The target is a short-chain dehydrogenase from a Gammaproteobacteria bacterium: MERILEVNLLAPFKVATSFRKQISMSDKKTLIMMSSDLGSVYQNTFGGLYSYRASKSGLNVVTKGMSNEWKDIIVVALAPGWCRTHLGGAEAEIDPVDSVEDQQKMFESLTASDSGKFLDRFGNDVPW

The starting binder is a 64-residue minibinder: MATLLLQQTGEGKFVLSIKDGDEPVFSAETADRVEEFDSVEEAKARLDELFKEYQSVSLVVVLN

Modelled complex:
């Protein structure tokens, strides 16, 4: 658990604070924290993956905090949600290339009103 | 003008995707140039150089 929290939570937070100046200097001023649907408390119906879930849920807390303190920067948590349900023959709902394109469109559409949200790759709210 | 995407890898390194112009770049596959760094400090120094080189920079940072 300790290493997963360090890698998925503490390090991204430290890195985000290190880049704050550079982000604020750009025209877009956007910071994306790679979270997960598995970090959603509301959607956690099965348990398991305790360390991973805790790390991503904690990242959501940090992301929300940064969004409230850093009013000049759009800070969002992303659930990439790209799960090709590839079970031998199942058609994946999303090709990896298409997922990147969806993320690109979503990033471009973000405005200051979106800061502090937990979003999927289409810009839809994911429950915390 | 340049469009920049800075992504942190699972190994803790940084990948900077650079595209000249105002068209978005959100993957290394669509970038004009891709640069890699071992540290936050190296990546920040490179960003600072790019901010001086271009009159306008659009930057998205994605952290893992």
């Amino acid at each position: 658990m300790e290493r997963i929290l360090e890698v998925n939570l503490l390090a991204p937070f430290k890195v985000a604070t290190s880049f704050r100046k550079q982000i604020s200097m750009s025209d877009k001023k956007t910071l994306i924290m790679m979270s997960s649907d598995l970090g959603s408390v509301y959607q956690n119906t099965f348990g398991g993956l305790y360390s991973y879930r805790a790390s991503k849920s904690g990242l959501n807390v940090v992301t929300k905090g940064m969004s409230n303190e850093w009013k000049d920067i759009i800070v969002v948590a992303l659930a990439p949600g790209w799960c090709r349900t590839h079970l031998g023959g199942a058609e994946a709902e999303i090709d990896p290339v298409d997922s990147v394109e969806d993320q690109q469109k979503m990033f471009e559409s973000l405005t200051a009103s979106d800061s502090g949200k937990f979003l999927d790759r289409f810009g839809n709210d994911v429950p915390w | 003008m340049a469009t920049l995407l800075l992504q942190q890898t699972g190994e803790g390194k940084f990948v900077l995707s650079i595209k000249d112009g105002d068209e978005p770049v959100f993957s290394a596959e669509t970038a004009d140039r891709v640069e890699e760094f071992d540290s936050v400090e190296e990546a920040k120094a490179r960003l600072d150089e790019l901010f001086k080189e271009y009159q306008s920079v659009s930057l998205v940072v994605v952290l893992n």

The site combines a strand, helices and a loop. The binder's last strand pairs with the target's strand at T30 to M34 through backbone hydrogen bonds, while the binder's helix covers target V15, F19 and Q22. The target's S26 to K28 loop lies at one end of the paired strands, and a binder loop reaches target Q104 and E108. All structures and outcomes here are model predictions, untested by experiment. Every swap is in the binder, and each mutant is compared with the working design, the best so far.

We begin with T3N+D48N+S58D. T3 has no steady contact, helix residue D48 hydrogen-bonds to target Q22, and S58, on the pairing strand, grazes target S26, D27 and K28. As a result of these swaps, predicted affinity falls. No reliable pose emerges, so we cannot read new contacts. An aspartate near target D27 or a weakened bond to Q22 could be responsible.

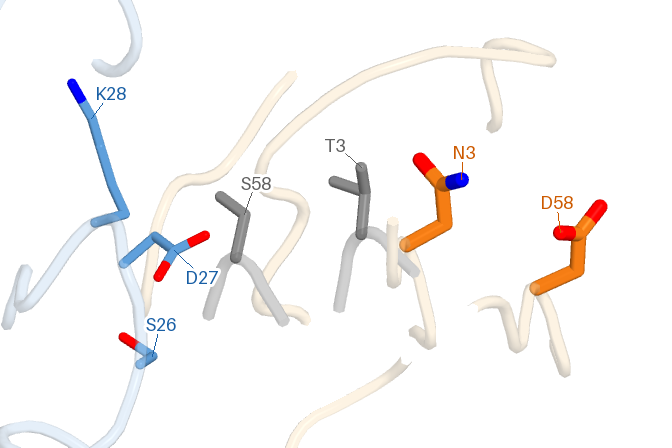
S58D and T3N, overlaid on the earlier pose near target S26, D27 and K28, with old side chains gray, new ones orange and target residues blue. Here and below, any dashes link polar atoms that lie close in one sampled model; a bond that most other predictions lack is treated as absent in the text.

F26W enlarges a loop residue that rests on target Q104 and E108. The modeled complex suggests that binding is essentially unchanged. Tryptophan lies against target Q104 and K105, and its backbone hydrogen-bonds to Q104. It seems to trade one contact for another, and we keep phenylalanine.

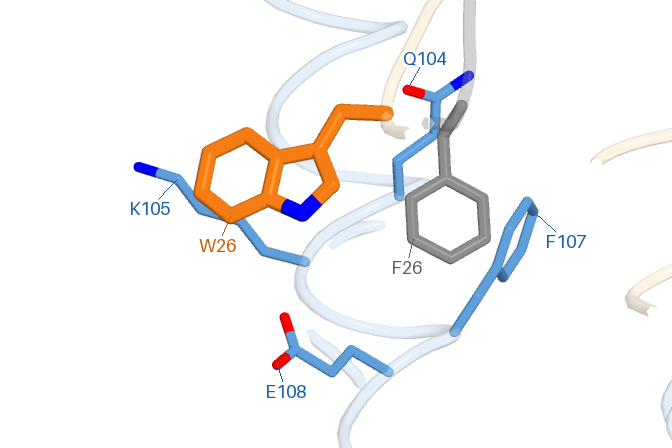
F26W beside target Q104, K105, F107 and E108.

F26L+V57I+S58A changes the same loop residue and two on the pairing strand: V57, whose backbone bonds to target D27, and the lightly touching S58. The short version: likely no change in binding. L26 packs and hydrogen-bonds at target Q104, I57 retains the backbone bond, and A58 still only brushes the target loop. Backbone bonds can survive a change of side chain, which may explain the tolerance at 57.

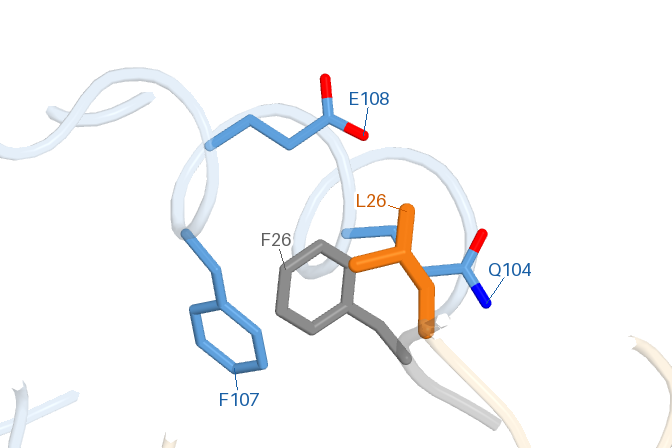
F26L beside target Q104, F107 and E108.

L63I sits near the end of the pairing strand, where leucine contacts target V15, A16, L31 and M33 and its backbone bonds to I32 and M34. In the model, this swap appears to boost binding. Isoleucine keeps those bonds and exchanges target L31 for P12, although binder L59 slips off target I23. Branched at the beta carbon, isoleucine favors strands and may also fit this hydrophobic pocket better. L63I enters the working design.

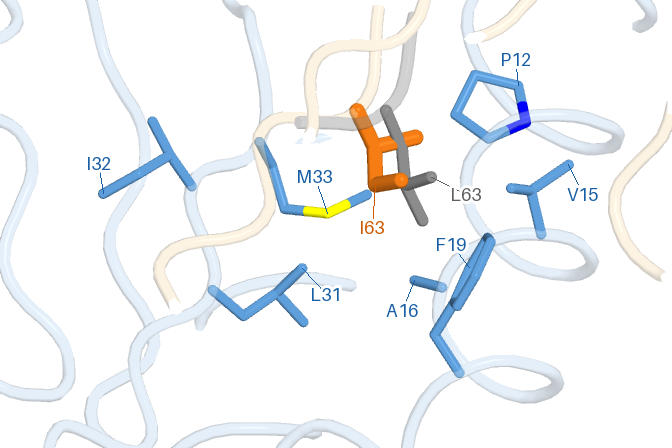
L63I among target P12, V15, A16, F19, L31, I32 and M33.

Now take F26V+V40I+L59F. F26 contacts target Q104 and K105, helix residue V40 sits on V15 and F19, and strand residue L59 only skims the region around Q22 and I23. This form of the binder is predicted to grip much less tightly. V26 touches only target Q104, without the backbone bond, I40 adds S18, and F59 presses on Q22, I23 and S26. A rigid ring at 59 may crowd the seam between the binder's helix and strand, but any of the swaps could contribute.

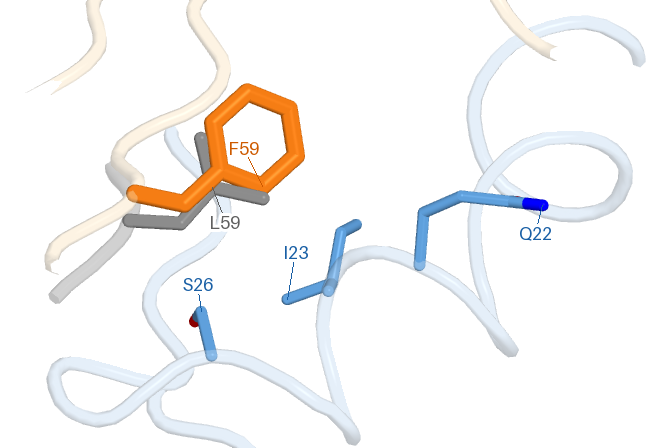
L59F beside target Q22, I23 and S26.

In L6F+Q8L+S58D, two swaps fall on the first strand, where L6 contacts target F19 and Q8 grazes V15. The third again replaces S58 beside the target loop. With these swaps, computed affinity drops. F6 stays on target F19 and L8 settles on V15, but binder F14 loses F19 and I63 loses A16. D58 touches target K28 while placing its negative charge near D27. Repulsion would fit both mutants containing S58D, though neither isolates it.

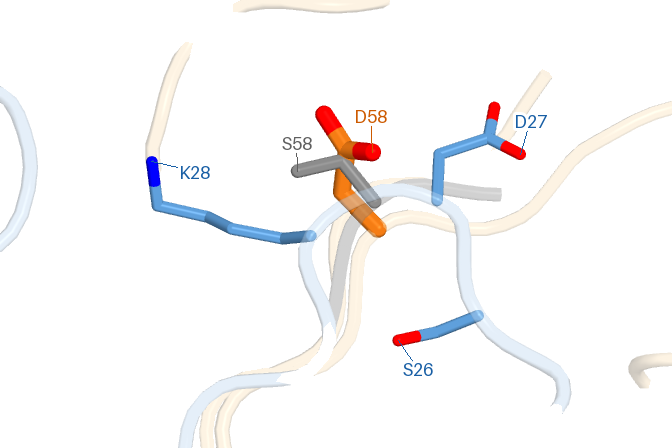
S58D beside target S26, D27 and K28.

F26L+K44R+V60M alters three regions. F26 lies on target Q104 and K105; helix residue K44 bonds to the backbone of S18 and packs on S18, F19 and Q22; strand residue V60 contacts K28, T30 and F107. Modeling suggests that the combination greatly loosens binding. The binder adopts a different pose, with R44 reaching target K14 and V15, M60 meeting I32, M34, L78 and F107, and L26 barely reaching V100. Since F26L was tolerated in an earlier combination, the longer side chains at 44 and 60 are the likelier causes.

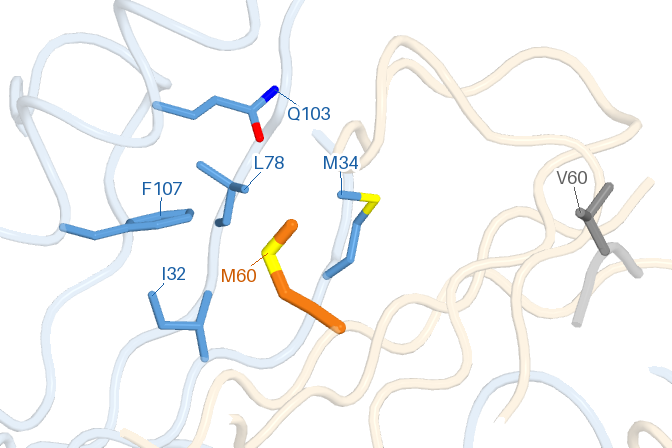
V60M near target I32, M34, L78, Q103 and F107, with the earlier binder overlaid on the mutant's pose.

K19Y+V60P+I63L replaces K19, which has no steady contact, V60 over target T30 and F107, and I63 in the pocket by V15 and M33. In short, binding is likely far worse. The model cannot place this binder with confidence. Restoring leucine undoes an earlier gain, and proline, which lacks a backbone NH and fits strands poorly, probably distorts the pairing edge.

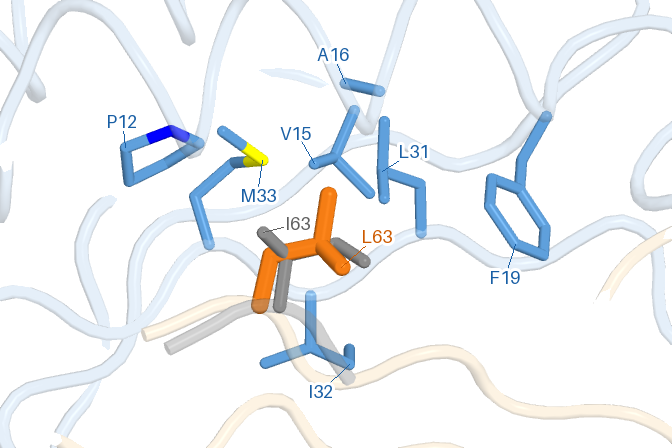
I63L among target P12, V15, A16, F19, L31, I32 and M33.

F51Y adds a hydroxyl to a helix residue lying against target Q22, M25 and S26. By the calculation, it appears neutral for binding. Tyrosine preserves the packing and hydrogen-bonds to the backbone of target Q22 and S26, while binder N64 loses touch with M34. New hydrogen bonds may only repay the cost of shedding water. The working design stays as it is.

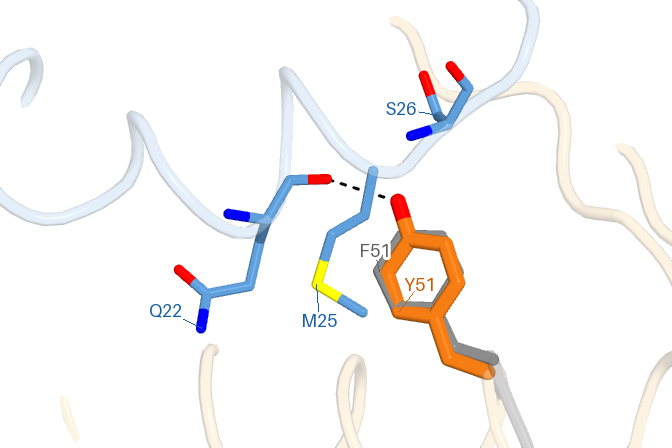
F51Y beside target Q22, M25 and S26.

V57G+V60R+V61I lies wholly on the pairing strand. V57 bonds to target D27, V60 covers T30 and F107, and V61 contacts I23 and L31 while its backbone bonds to T30 and I32. The mutant is expected to hold the target far less tightly. No dependable pose is found. Glycine may make the strand too flexible, arginine brings charge to a largely nonpolar patch, and isoleucine adds bulk; their effects cannot be separated.

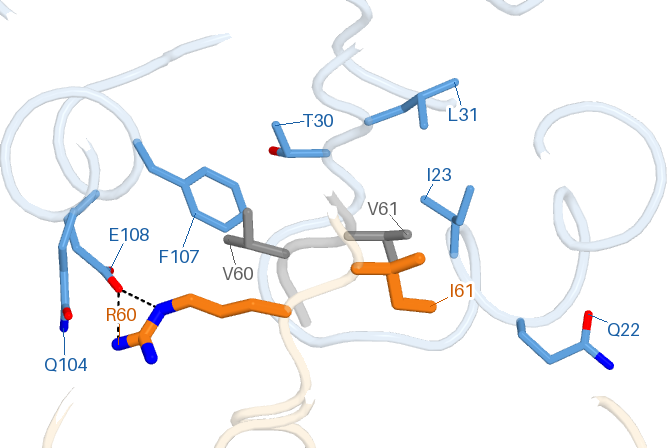
V61I and V60R near target Q22, I23, T30, L31, Q104, F107 and E108.

E11W+K44I+F51M changes E11, a loop residue without steady contact, along with K44 on target S18, F19 and Q22, and F51 on Q22, M25 and S26. Predicted affinity is neither gained nor lost. W11 finds no steady partner, I44 keeps the packing without the hydrogen bond, and M51 retains target Q22 and M25. Binder S56, V57 and L59 pick up contacts nearby, perhaps compensating. Nonpolar packing may be much of what lysine supplies at 44.

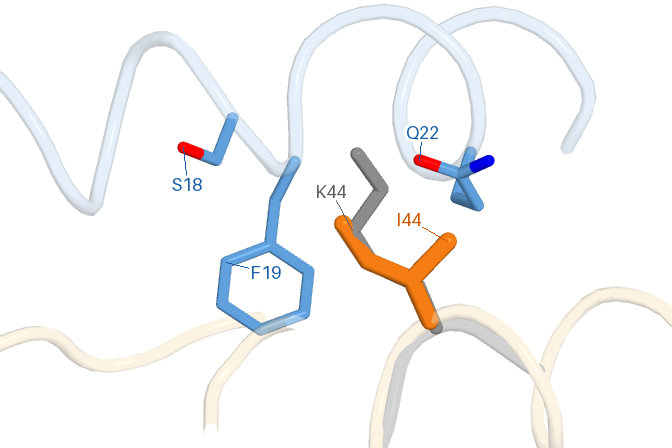
K44I beside target S18, F19 and Q22.

V61W replaces the valine that faces target I23 and L31 at the center of the strand pairing. The model suggests that it sharply loosens binding. There is no trustworthy pose to inspect. Tryptophan is probably too large for this space, and making room would pull apart the backbone bonds to target T30 and I32.

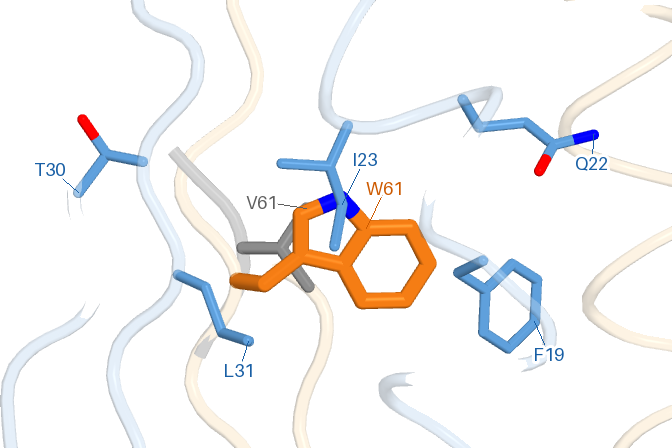
V61W near target F19, Q22, I23, T30 and L31.

S58A+L59N+I63A changes two strand residues that lightly touch the target's loop region, plus I63, which packs against target P12, V15, A16 and M33. The forecast: much worse binding. The pose shifts, A58 still only grazes the loop, N59 meets target K28, and A63 has no steady contact, even through its backbone. Binder F26 and V40 also lose target Q104 and V15, respectively. Emptying the pocket at 63 is a plausible cause, although the polar residue at 59 may share the blame.

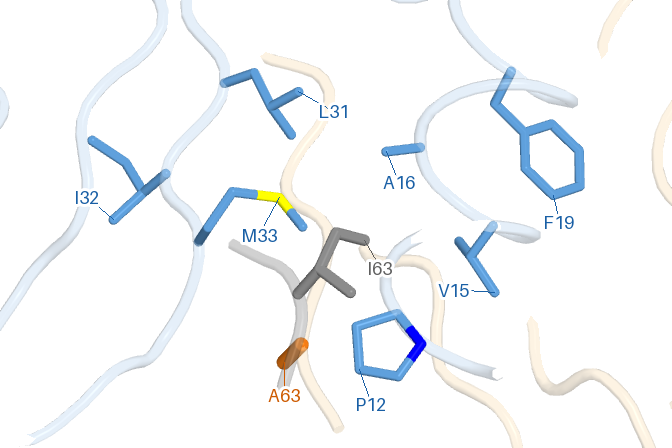
I63A near target P12, V15, A16, F19, L31, I32 and M33.

Consider T9I+F51Y+L59M. T9, on the first strand, has no steady contact, F51 lies on target Q22, M25 and S26, and L59 skims Q22 and I23. Computationally, the combination appears to strengthen binding. I9 stays clear of the target, Y51 forms its hydrogen bonds to the target backbone again, and M59 packs against Q22 and I23. F51Y alone was neutral, and flexible methionine may fit where phenylalanine would crowd, but an indirect effect of I9 or cooperation among the swaps remains possible. All three are carried forward.

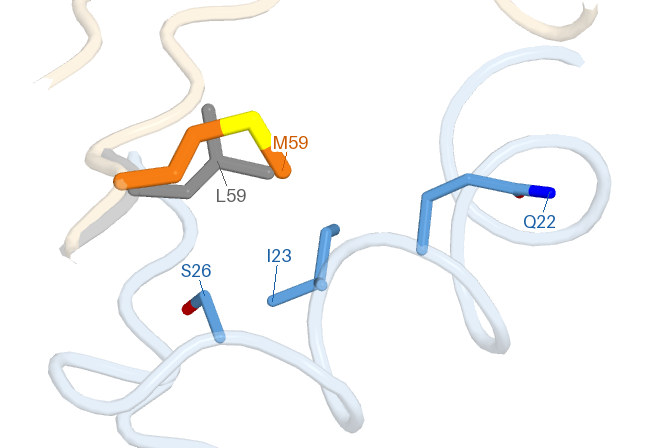
L59M beside target Q22, I23 and S26.

F26H puts a smaller, polar ring where phenylalanine touches target Q104 and K105. This binder is predicted to grip about as tightly. H26 packs on target Q104 and bonds to it through the backbone; binder V60 gains K28 while L5 loses Q104. As with tryptophan, the exchanges seem to balance, and the swap is not kept.

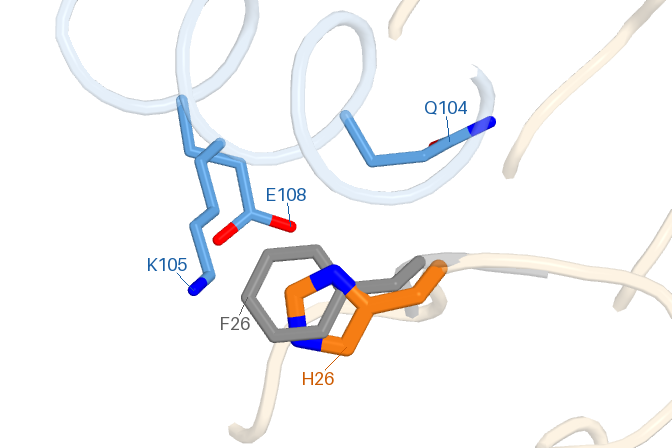
F26H beside target Q104, K105 and E108.

Y51H+S58Y+V60S replaces Y51, bonded to the backbone of target Q22 and S26, S58 at the edge of the target loop, and V60 on T30 and F107. Together these swaps cost predicted affinity. H51 touches target M25 and bonds to S26 but leaves Q22, Y58 lies against D27 and K28, and S60 loses F107. New backbone hydrogen bonds appear elsewhere, yet apparently do not make up for the reduced packing at 51 and 60.

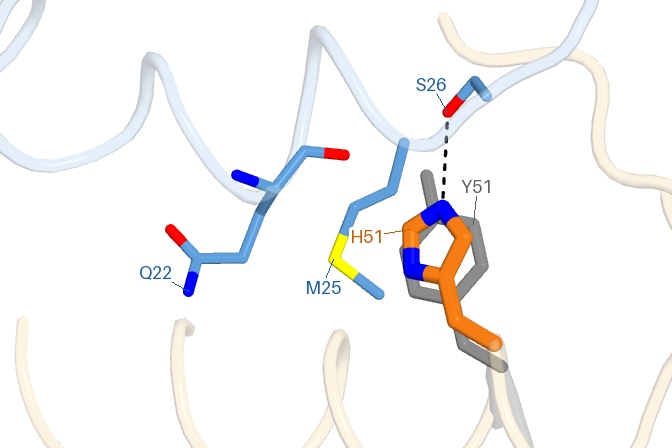
Y51H beside target Q22, M25 and S26.

V25K+F26H+V60I changes loop residue V25, which has no steady contact, F26 on target Q104 and K105, and V60 on T30 and F107. The modeled complex suggests tighter binding. K25 just brushes target E108, H26 now packs and hydrogen-bonds there, and I60 adds K28 to its contacts. Binder Q8 also gains target V15, while L5 and P24 lose contacts. Since F26H alone was neutral, the gain may come from lysine helping turn the loop toward acidic E108, from isoleucine's extra packing, or both. All three are kept.

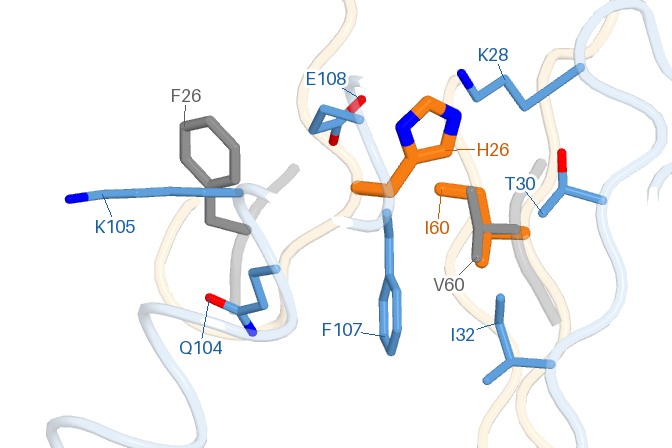
V60I and F26H near target K28, T30, I32, Q104, K105, F107 and E108.

This mutant is the best overall and is predicted to bind far better than the start, with a confidently modeled interface. It carries T9I+V25K+F26H+F51Y+L59M+V60I+L63I: MATLLLQQIGEGKFVLSIKDGDEPKHSAETADRVEEFDSVEEAKARLDELYKEYQSVSMIVVIN

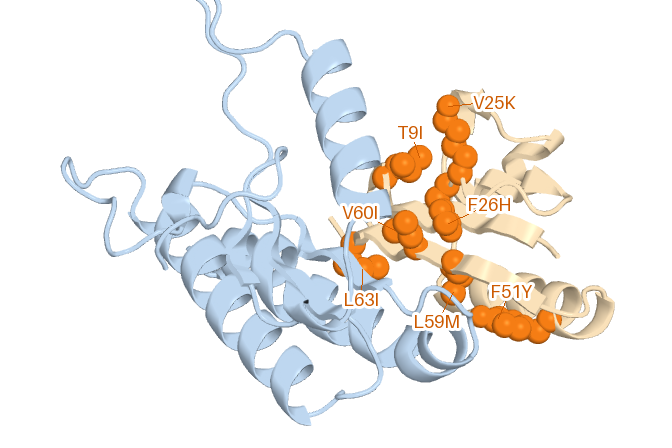
The final complex, with the target pale blue, the binder pale orange and side chains that differ from the start as orange spheres.

What does this target want? The predictions favor an intact binder strand paired with target T30 to M34 and lined with moderately sized hydrophobic side chains. That means valine at 61 against target I23 and L31, valine at 62 against I32, M34 and F107, and isoleucine at 63 by P12, V15 and M33. Methionine at 59 and isoleucine at 60 also appear suitable, though each was tested only in combination.

Beside the strand, the favored designs cover target F19 with binder L6, F14, V40, A43, K44 and L47, and retain D48's hydrogen bond to target Q22. Positions 44 and 51 seem to need side chains that pack well, with hydrogen bonds optional. Position 26 accepts several residues, and the best model has histidine there, next to K25, facing target E108.

The clearest predicted hazard is tryptophan at 61. Combined swaps also caution against aspartate at 58 near target D27, phenylalanine or asparagine at 59, alanine at 63, glycine or proline in the pairing strand, and long or polar side chains at 60.